User: How does a small protein grip a site where exposed β-strands and loops mix greasy side chains, charged groups and bare backbone? The target is Gar1, an H/ACA RNA-protein complex protein from unclassified Candidatus Bathyarchaeota, and the binder is a 72-residue minibinder.

Target: MRRSDGFLYPCSITGDNLNRIGRVLHISPSGKAVLKAETVPRIGDTVLNGKGRVVGRVFDILGPVDSPYVEVEVESKRKIVGRLLYVSPKPKNLKRKVKRRKPR

Starting binder: SKYYLGRPSVQKMLRILREAMEEARKQGKSPDEEMMKAIIAENAPKDLKSEKERREFAERNLEFYMHIMAAQ

Backbone model:
Amino acid sequence: MRRSDGFLYPCSITGDNLNRIGRVLHISPSGKAVLKAETVPRIGDTVLNGKGRVVGRVFDILGPVDSPYVEVEVESKRKIVGRLLYVSPKPKNLKRKVKRRKPR
Amino acid sequence: SKYYLGRPSVQKMLRILREAMEEARKQGKSPDEEMMKAIIAENAPKDLKSEKERREFAERNLEFYMHIMAAQ
């Protein structure tokens, strides 16, 4: 279904501080949430859900450089598969917010 | 390099899976089934209560590890 007015997501509505890293695909044997990275975070970055609540930290990055996976050490594995996860912006990520005065 | 290798624990799992696959082929067994057994044996979550849940866990993880192995 196409977006009729562009109310798709928080990052298109406001200059929110969350940078999306990806959707949880599954849980690893060591209990980490595995995501396919849309944006590559740093190991140790604080990981948040879509409501801004901390759910864990980036544990590892693995796979092809142009299509890597991210493992997140999560506080709870309950209902996390299928969720979108985010990291707090770093200085270079915050610059997108300032520079995004694009016409629509 | 052009590849994130991951922590040593990931490389250990990949080695275990390659060994399971090779041994299965020597014995005429299913490589996929033997690799899934290895995933469960290495570290199965205790909160998986049914054989169905354990198999789904193993299948998802096998797909993931196979994708990583194929890209190396």

Model: It has to cover the nonpolar patches while giving partners to the polar groups it buries. Every structure and outcome here is a model's prediction, untested by experiment. Each trial is compared with the parent, the best design so far.

User: Give me a call on R7K/F64Y: keep, cut, or indifferent?

Model: Cut; predicted binding worsens sharply. The binder's loop residue Arg7 hydrogen-bonds with target Phe59 and Asp60, while Phe64, in helix 3, covers target His26, Val34, Leu62 and Tyr69. The variant cannot be placed reliably, so its contacts are unknown.

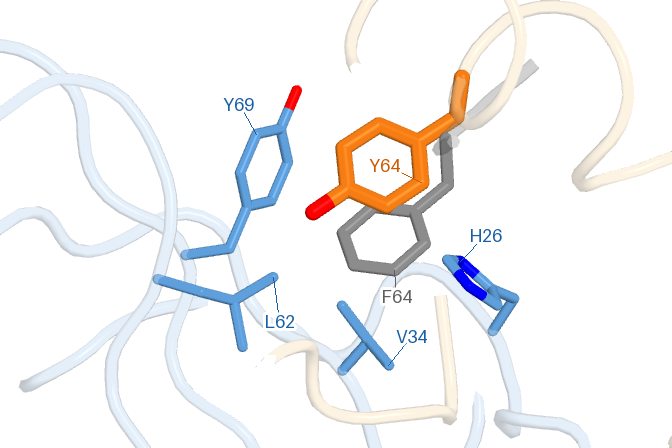
F64Y overlaid on the parent's pose near target His26, Val34, Leu62 and Tyr69, with the old side chain gray, the new orange and target residues blue. Here and below, any dashes link polar atoms that lie close in one sampled model; the discussion ignores those that don't recur across predictions.

User: Claim: R7K/F57R binds better than the parent. Agree or disagree?

Model: Disagree; it is predicted to bind far worse, with no dependable pose. Besides altering Arg7, it puts a charge in helix 3 where Phe57 rests against target Ser28 and Pro29.

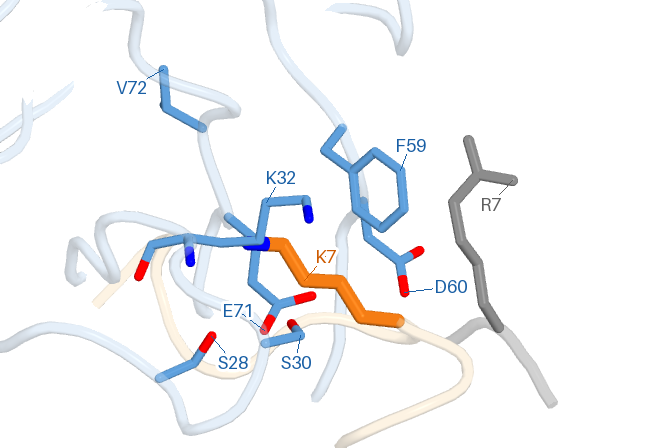
R7K overlaid on the parent's pose near target Phe59, Asp60 and Glu71.

User: Would Y3F/R7K bind better or worse than the parent?

Model: Much worse, in the prediction, and its placement is uncertain. The binder's loop residue Tyr3 lies against target Gly63 and Pro64, and phenylalanine keeps its ring. Suspicion falls on the recurring R7K, though these pairs don't isolate it.

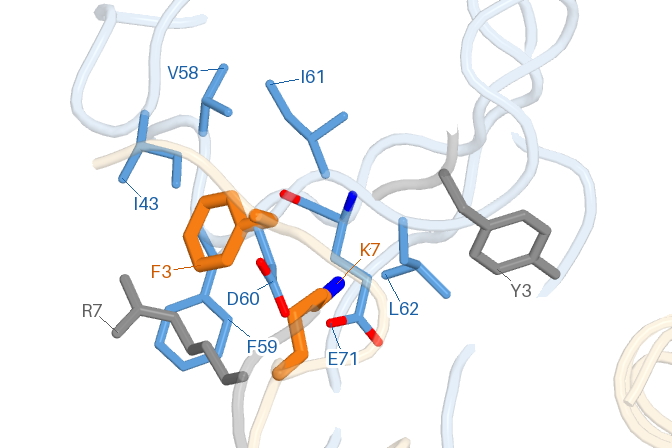
Y3F/R7K overlaid on the parent's pose near target Phe59, Asp60 and Leu62.

User: Keep or cut Y3F/F57R?

Model: Cut; computed binding falls steeply, even with Arg7 intact. Both replaced rings touch target prolines in the parent, but without a trustworthy pose, neither replacement can be singled out.

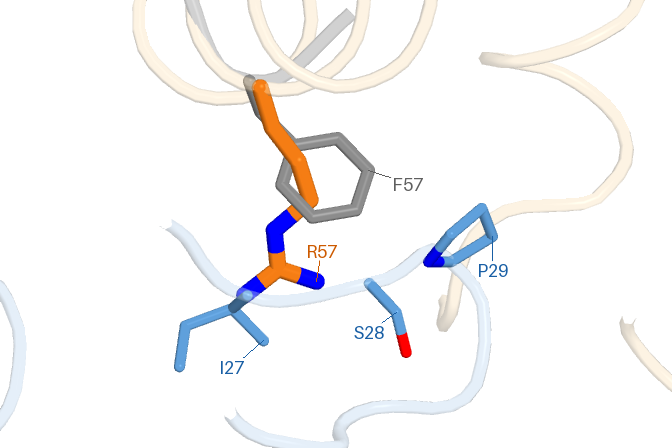
F57R beside target Ile27, Ser28 and Pro29.

User: Claim: Y3F/V10N is the better binder. Agree?

Model: Disagree; predicted binding is weaker. The binder's Val10, in helix 1, touches target Leu62, and asparagine makes that spot polar. No clear pose emerges to show how it is accommodated.

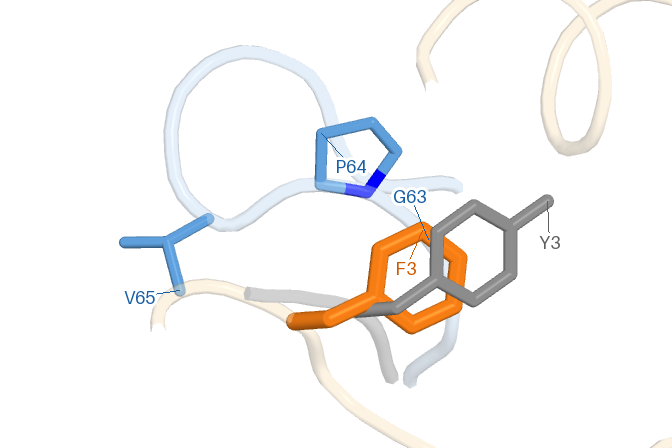
Y3F beside target Gly63, Pro64 and Val65.

User: Would L5W/F57S bind better or worse?

Model: Worse, as modelled, with the pose unresolved. The binder's loop residue Leu5 only grazes target Leu62. Tryptophan adds bulk there, while serine removes the ring beside target Pro29; either might hurt.

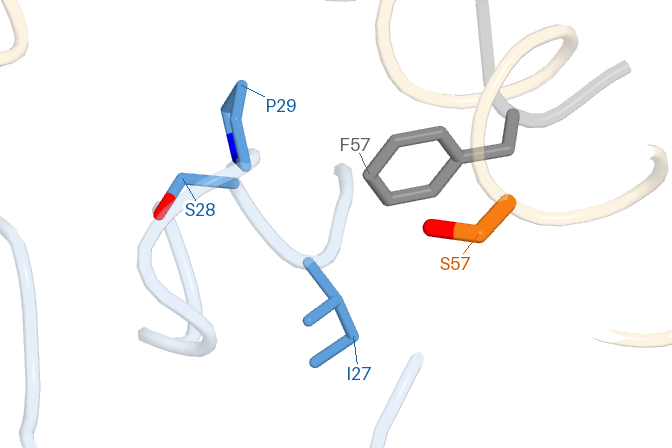
F57S beside target Ile27, Ser28 and Pro29.

User: Your call on K2M/Y3E?

Model: Cut; expected binding worsens, and no reliable pose appears. The binder's Lys2 bonds to target Val65 backbone to backbone, which methionine could also do. Glutamate at position 3 seems a poorer match than a ring for target Pro64, but that is inference.

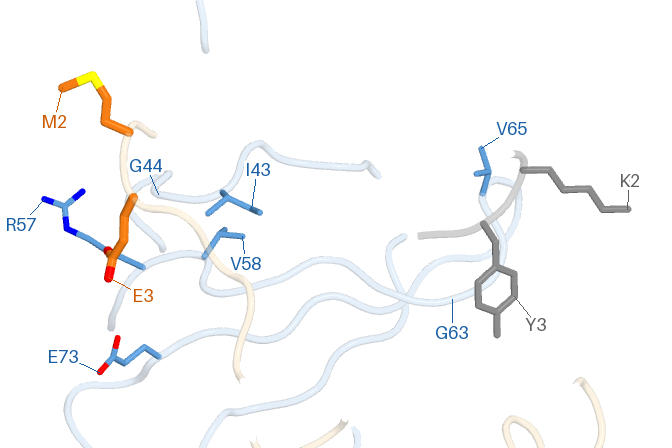
K2M/Y3E overlaid on the parent's pose near target Gly63 and Val65.

User: Claim: N43S/F57R beats the parent. Agree?

Model: Agree; it is predicted to bind far better and becomes the parent. In a binder loop, Ser43 still touches target Pro29 but lacks Asn43's hydrogen bond to its backbone. Arg57 leans on target Ile27 instead of Ser28 and Pro29, and the binder's Ile68 loses touch with target Leu62. These contacts don't explain the gain. F57R fared badly with other partners, so the combination may matter.

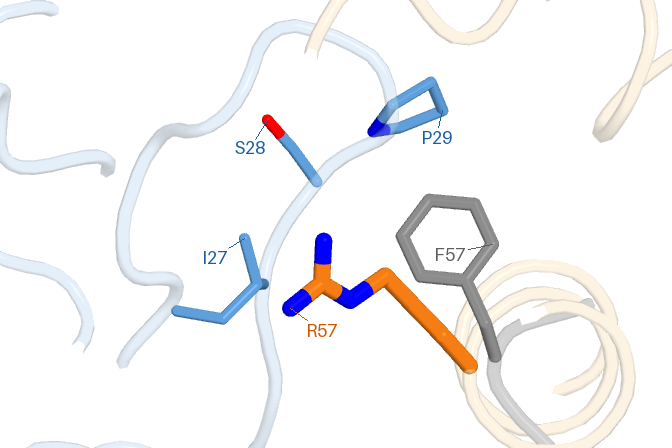
F57R beside target Ile27, Ser28 and Pro29.

User: Would Y3F/F64Y bind better or worse than this new parent?

Model: Better, by prediction, so both replacements carry forward. The binder's Phe3 keeps the contacts with target Gly63 and Pro64. Its Tyr64 preserves the old ring's packing and adds a hydrogen bond to target Glu71, while its Ile68 regains target Leu62. A hydroxyl reaching an acid at the edge of a greasy patch plausibly helps, though the pair shares the credit.

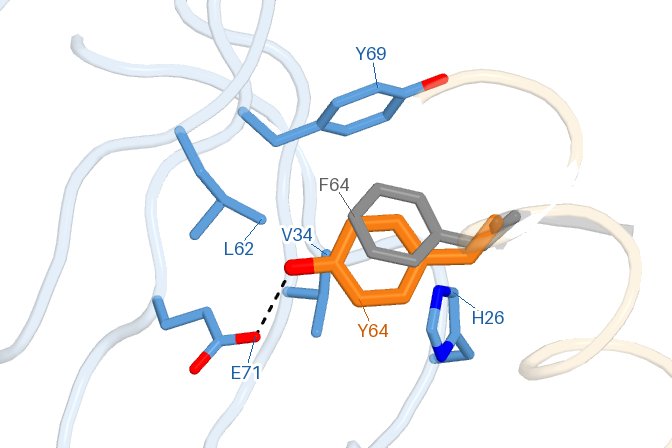
F64Y among target His26, Val34, Leu62, Tyr69 and Glu71.

User: Keep or cut R7Q/I39V?

Model: Cut; modelled binding drops heavily, leaving no credible pose. The binder's Ile39, in helix 2, merely brushes target Pro29. Glutamine's loss of Arg7's charge and reach beside target Asp60 seems the likelier cause.

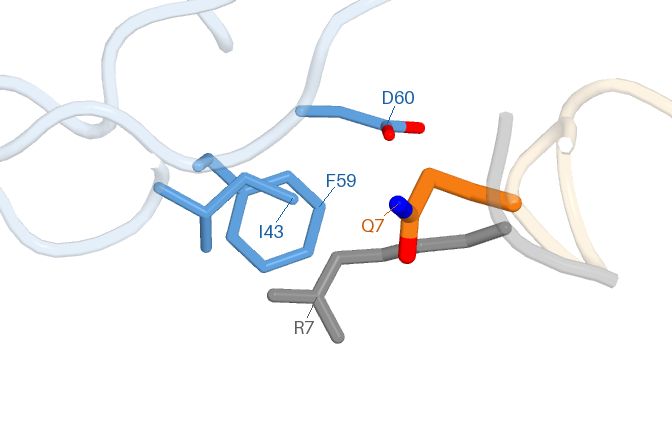
R7Q overlaid on the parent's pose near target Ile43, Phe59 and Asp60.

User: Claim: R7K alone improves on the parent. Agree?

Model: Disagree; predicted binding is far weaker and the pose uncertain. This isolates the binder's position 7: positive charge is not enough. Arginine's flat guanidinium group probably supplies packing and a hydrogen bond to the backbone of target Phe59 that lysine's amine cannot match.

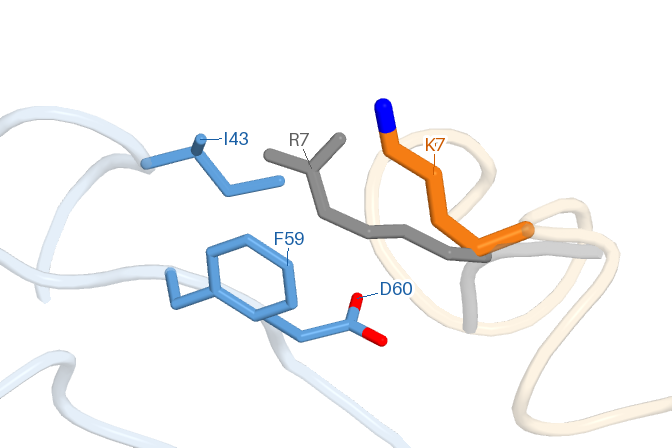
R7K overlaid on the parent's pose near target Ile43, Phe59 and Asp60.

User: Would R7M/I68L bind better or worse?

Model: Far worse, as computed, with no settled pose. Methionine is long but cannot donate Arg7's side-chain hydrogen bond. Leucine also reshapes the binder's Ile68, which meets target Leu62 and Tyr69 from helix 3; its share is unknown.

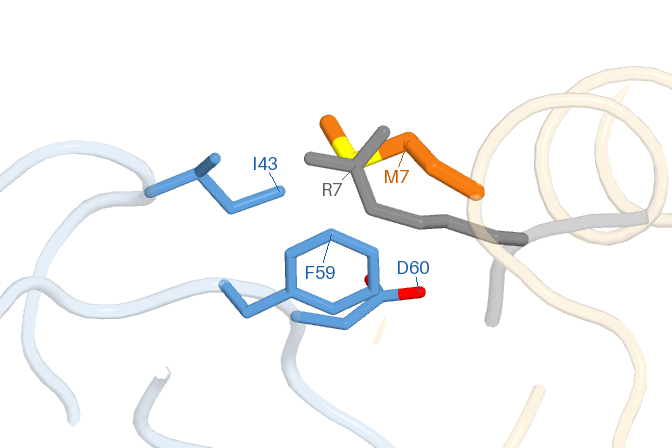
R7M beside target Ile43, Phe59 and Asp60.

User: What is the call on Y64R/I68F?

Model: Cut; predicted binding deteriorates greatly, and placement is unreliable. Arginine brings charge to the patch around target Val34 and Leu62 that the binder's Tyr64 covers, and phenylalanine may crowd it from the next helical turn.

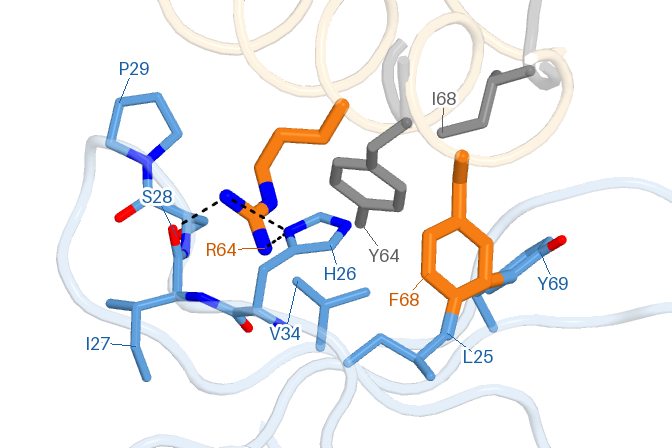
Y64R/I68F near target His26, Val34 and Tyr69.

User: Claim: R60E/Y64F is the stronger binder. Agree?

Model: Disagree; it is expected to bind much worse. In helix 3, Glu60 hardly reaches target His26, which Arg60 lay against, and Phe64 keeps its packing but loses the bond to target Glu71. The binder's Ser43 and Ala44 also let go of target Pro29, and its Asp47 of target Lys77, suggesting a wider shift.

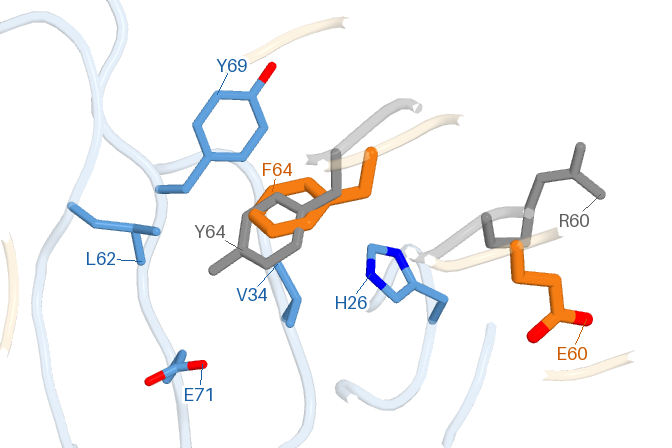
R60E/Y64F near target His26, Val34, Leu62, Tyr69 and Glu71.

User: Would Y4H/R57K bind better or worse?

Model: Far worse in the model, which cannot place it with confidence. The binder's loop residue Tyr4 spans target Ile61, Leu62, Val65 and Pro68, a nonpolar surface that probably suits smaller, more polar histidine less. Lysine may also disturb Arg57's contact with target Ile27.

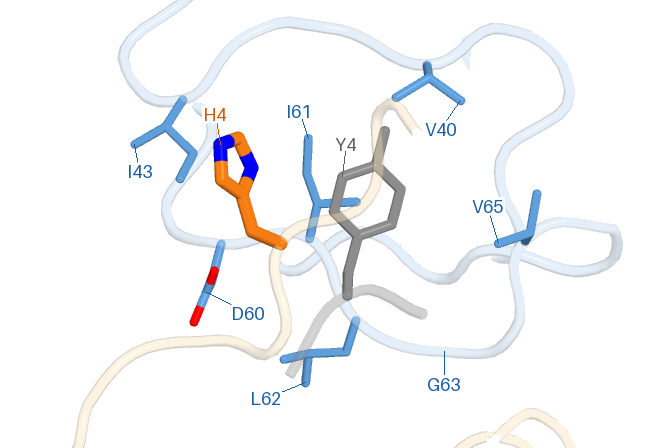
Y4H near target Ile61, Leu62, Gly63 and Val65.

User: Keep or cut V10N on its own?

Model: Keep; predicted binding improves, making this the parent. The binder's Asn10 retains valine's contact with target Leu62 and adds hydrogen bonds to target Asp60 and Glu71, which likely explains the gain. Its poor showing alongside Y3F came in the starting design, so the surrounding sequence appears to matter.

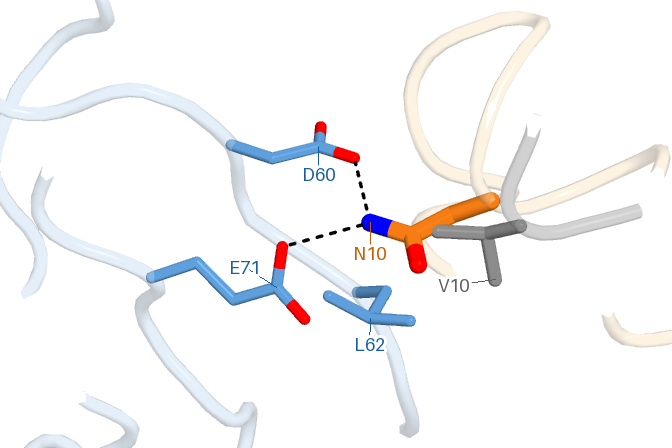
V10N beside target Asp60, Leu62 and Glu71.

User: Claim: Y4F/R7I outdoes the parent. Agree?

Model: Disagree; computed binding is far poorer, with no convincing pose. Phenylalanine keeps Tyr4's ring, whereas short, nonpolar isoleucine is unlikely to reproduce Arg7's contacts with target Ile43, Phe59 and Asp60. That fits the other results at position 7, without clearing Y4F.

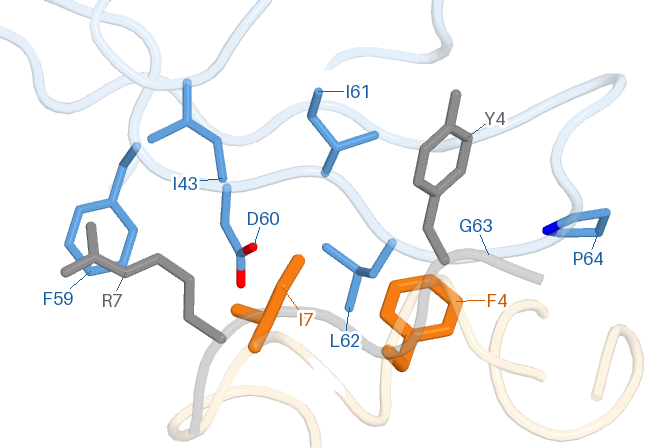
Y4F/R7I overlaid on the parent's pose near target Ile43, Phe59, Asp60 and Leu62.

User: Would F3T/I68Y bind better or worse?

Model: Much worse, by prediction. The binder's Thr3 touches target Gly63 but loses Pro64, which the ring covered. Its Tyr68 keeps target Leu62 but trades Tyr69 for Gly63, and its Asp47 leaves target Lys77. Lost packing may explain the drop.

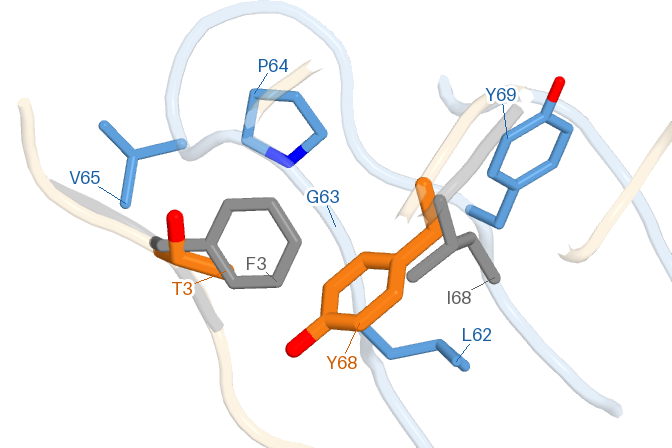
F3T/I68Y near target Leu62, Gly63, Pro64 and Tyr69.

User: Which design comes out best, and what does this target want?

Model: The best carries Y3F/V10N/N43S/F57R/F64Y and is predicted to bind far better than the start, with a confidently modelled interface.

Final binder: SKFYLGRPSNQKMLRILREAMEEARKQGKSPDEEMMKAIIAESAPKDLKSEKERRERAERNLEYYMHIMAAQ

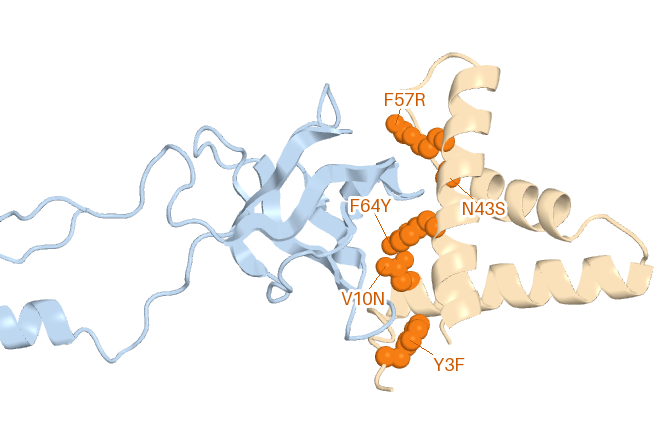
The final complex, with the target pale blue, the binder pale orange and side chains that differ from the start as orange spheres.

The predictions favor a binder whose N-terminal loop follows the target backbone, with aromatic rings at positions 3 and 4 against target Pro64 and Leu62, and arginine at 7 against target Phe59 and Asp60. Asn10 and Tyr64 in the binder combine packing with hydrogen bonds to the target's acidic Asp60 or Glu71.

Along helix 3, the modelled interface uses Arg57 against target Ile27, Arg60 against target His26 and Ile68 against target Leu62 and Tyr69. Binder Asn61 and His67, never varied, hydrogen-bond to target His26 and Tyr69 respectively. Binder Ser43 sits by target Pro29, and is favored together with Arg57.

Above all, the predictions argue against replacing Arg7, even with lysine. On evidence from pairs only, they also disfavor losing the rings at binder positions 3, 4 and 64, putting an acid at 60, or enlarging 68.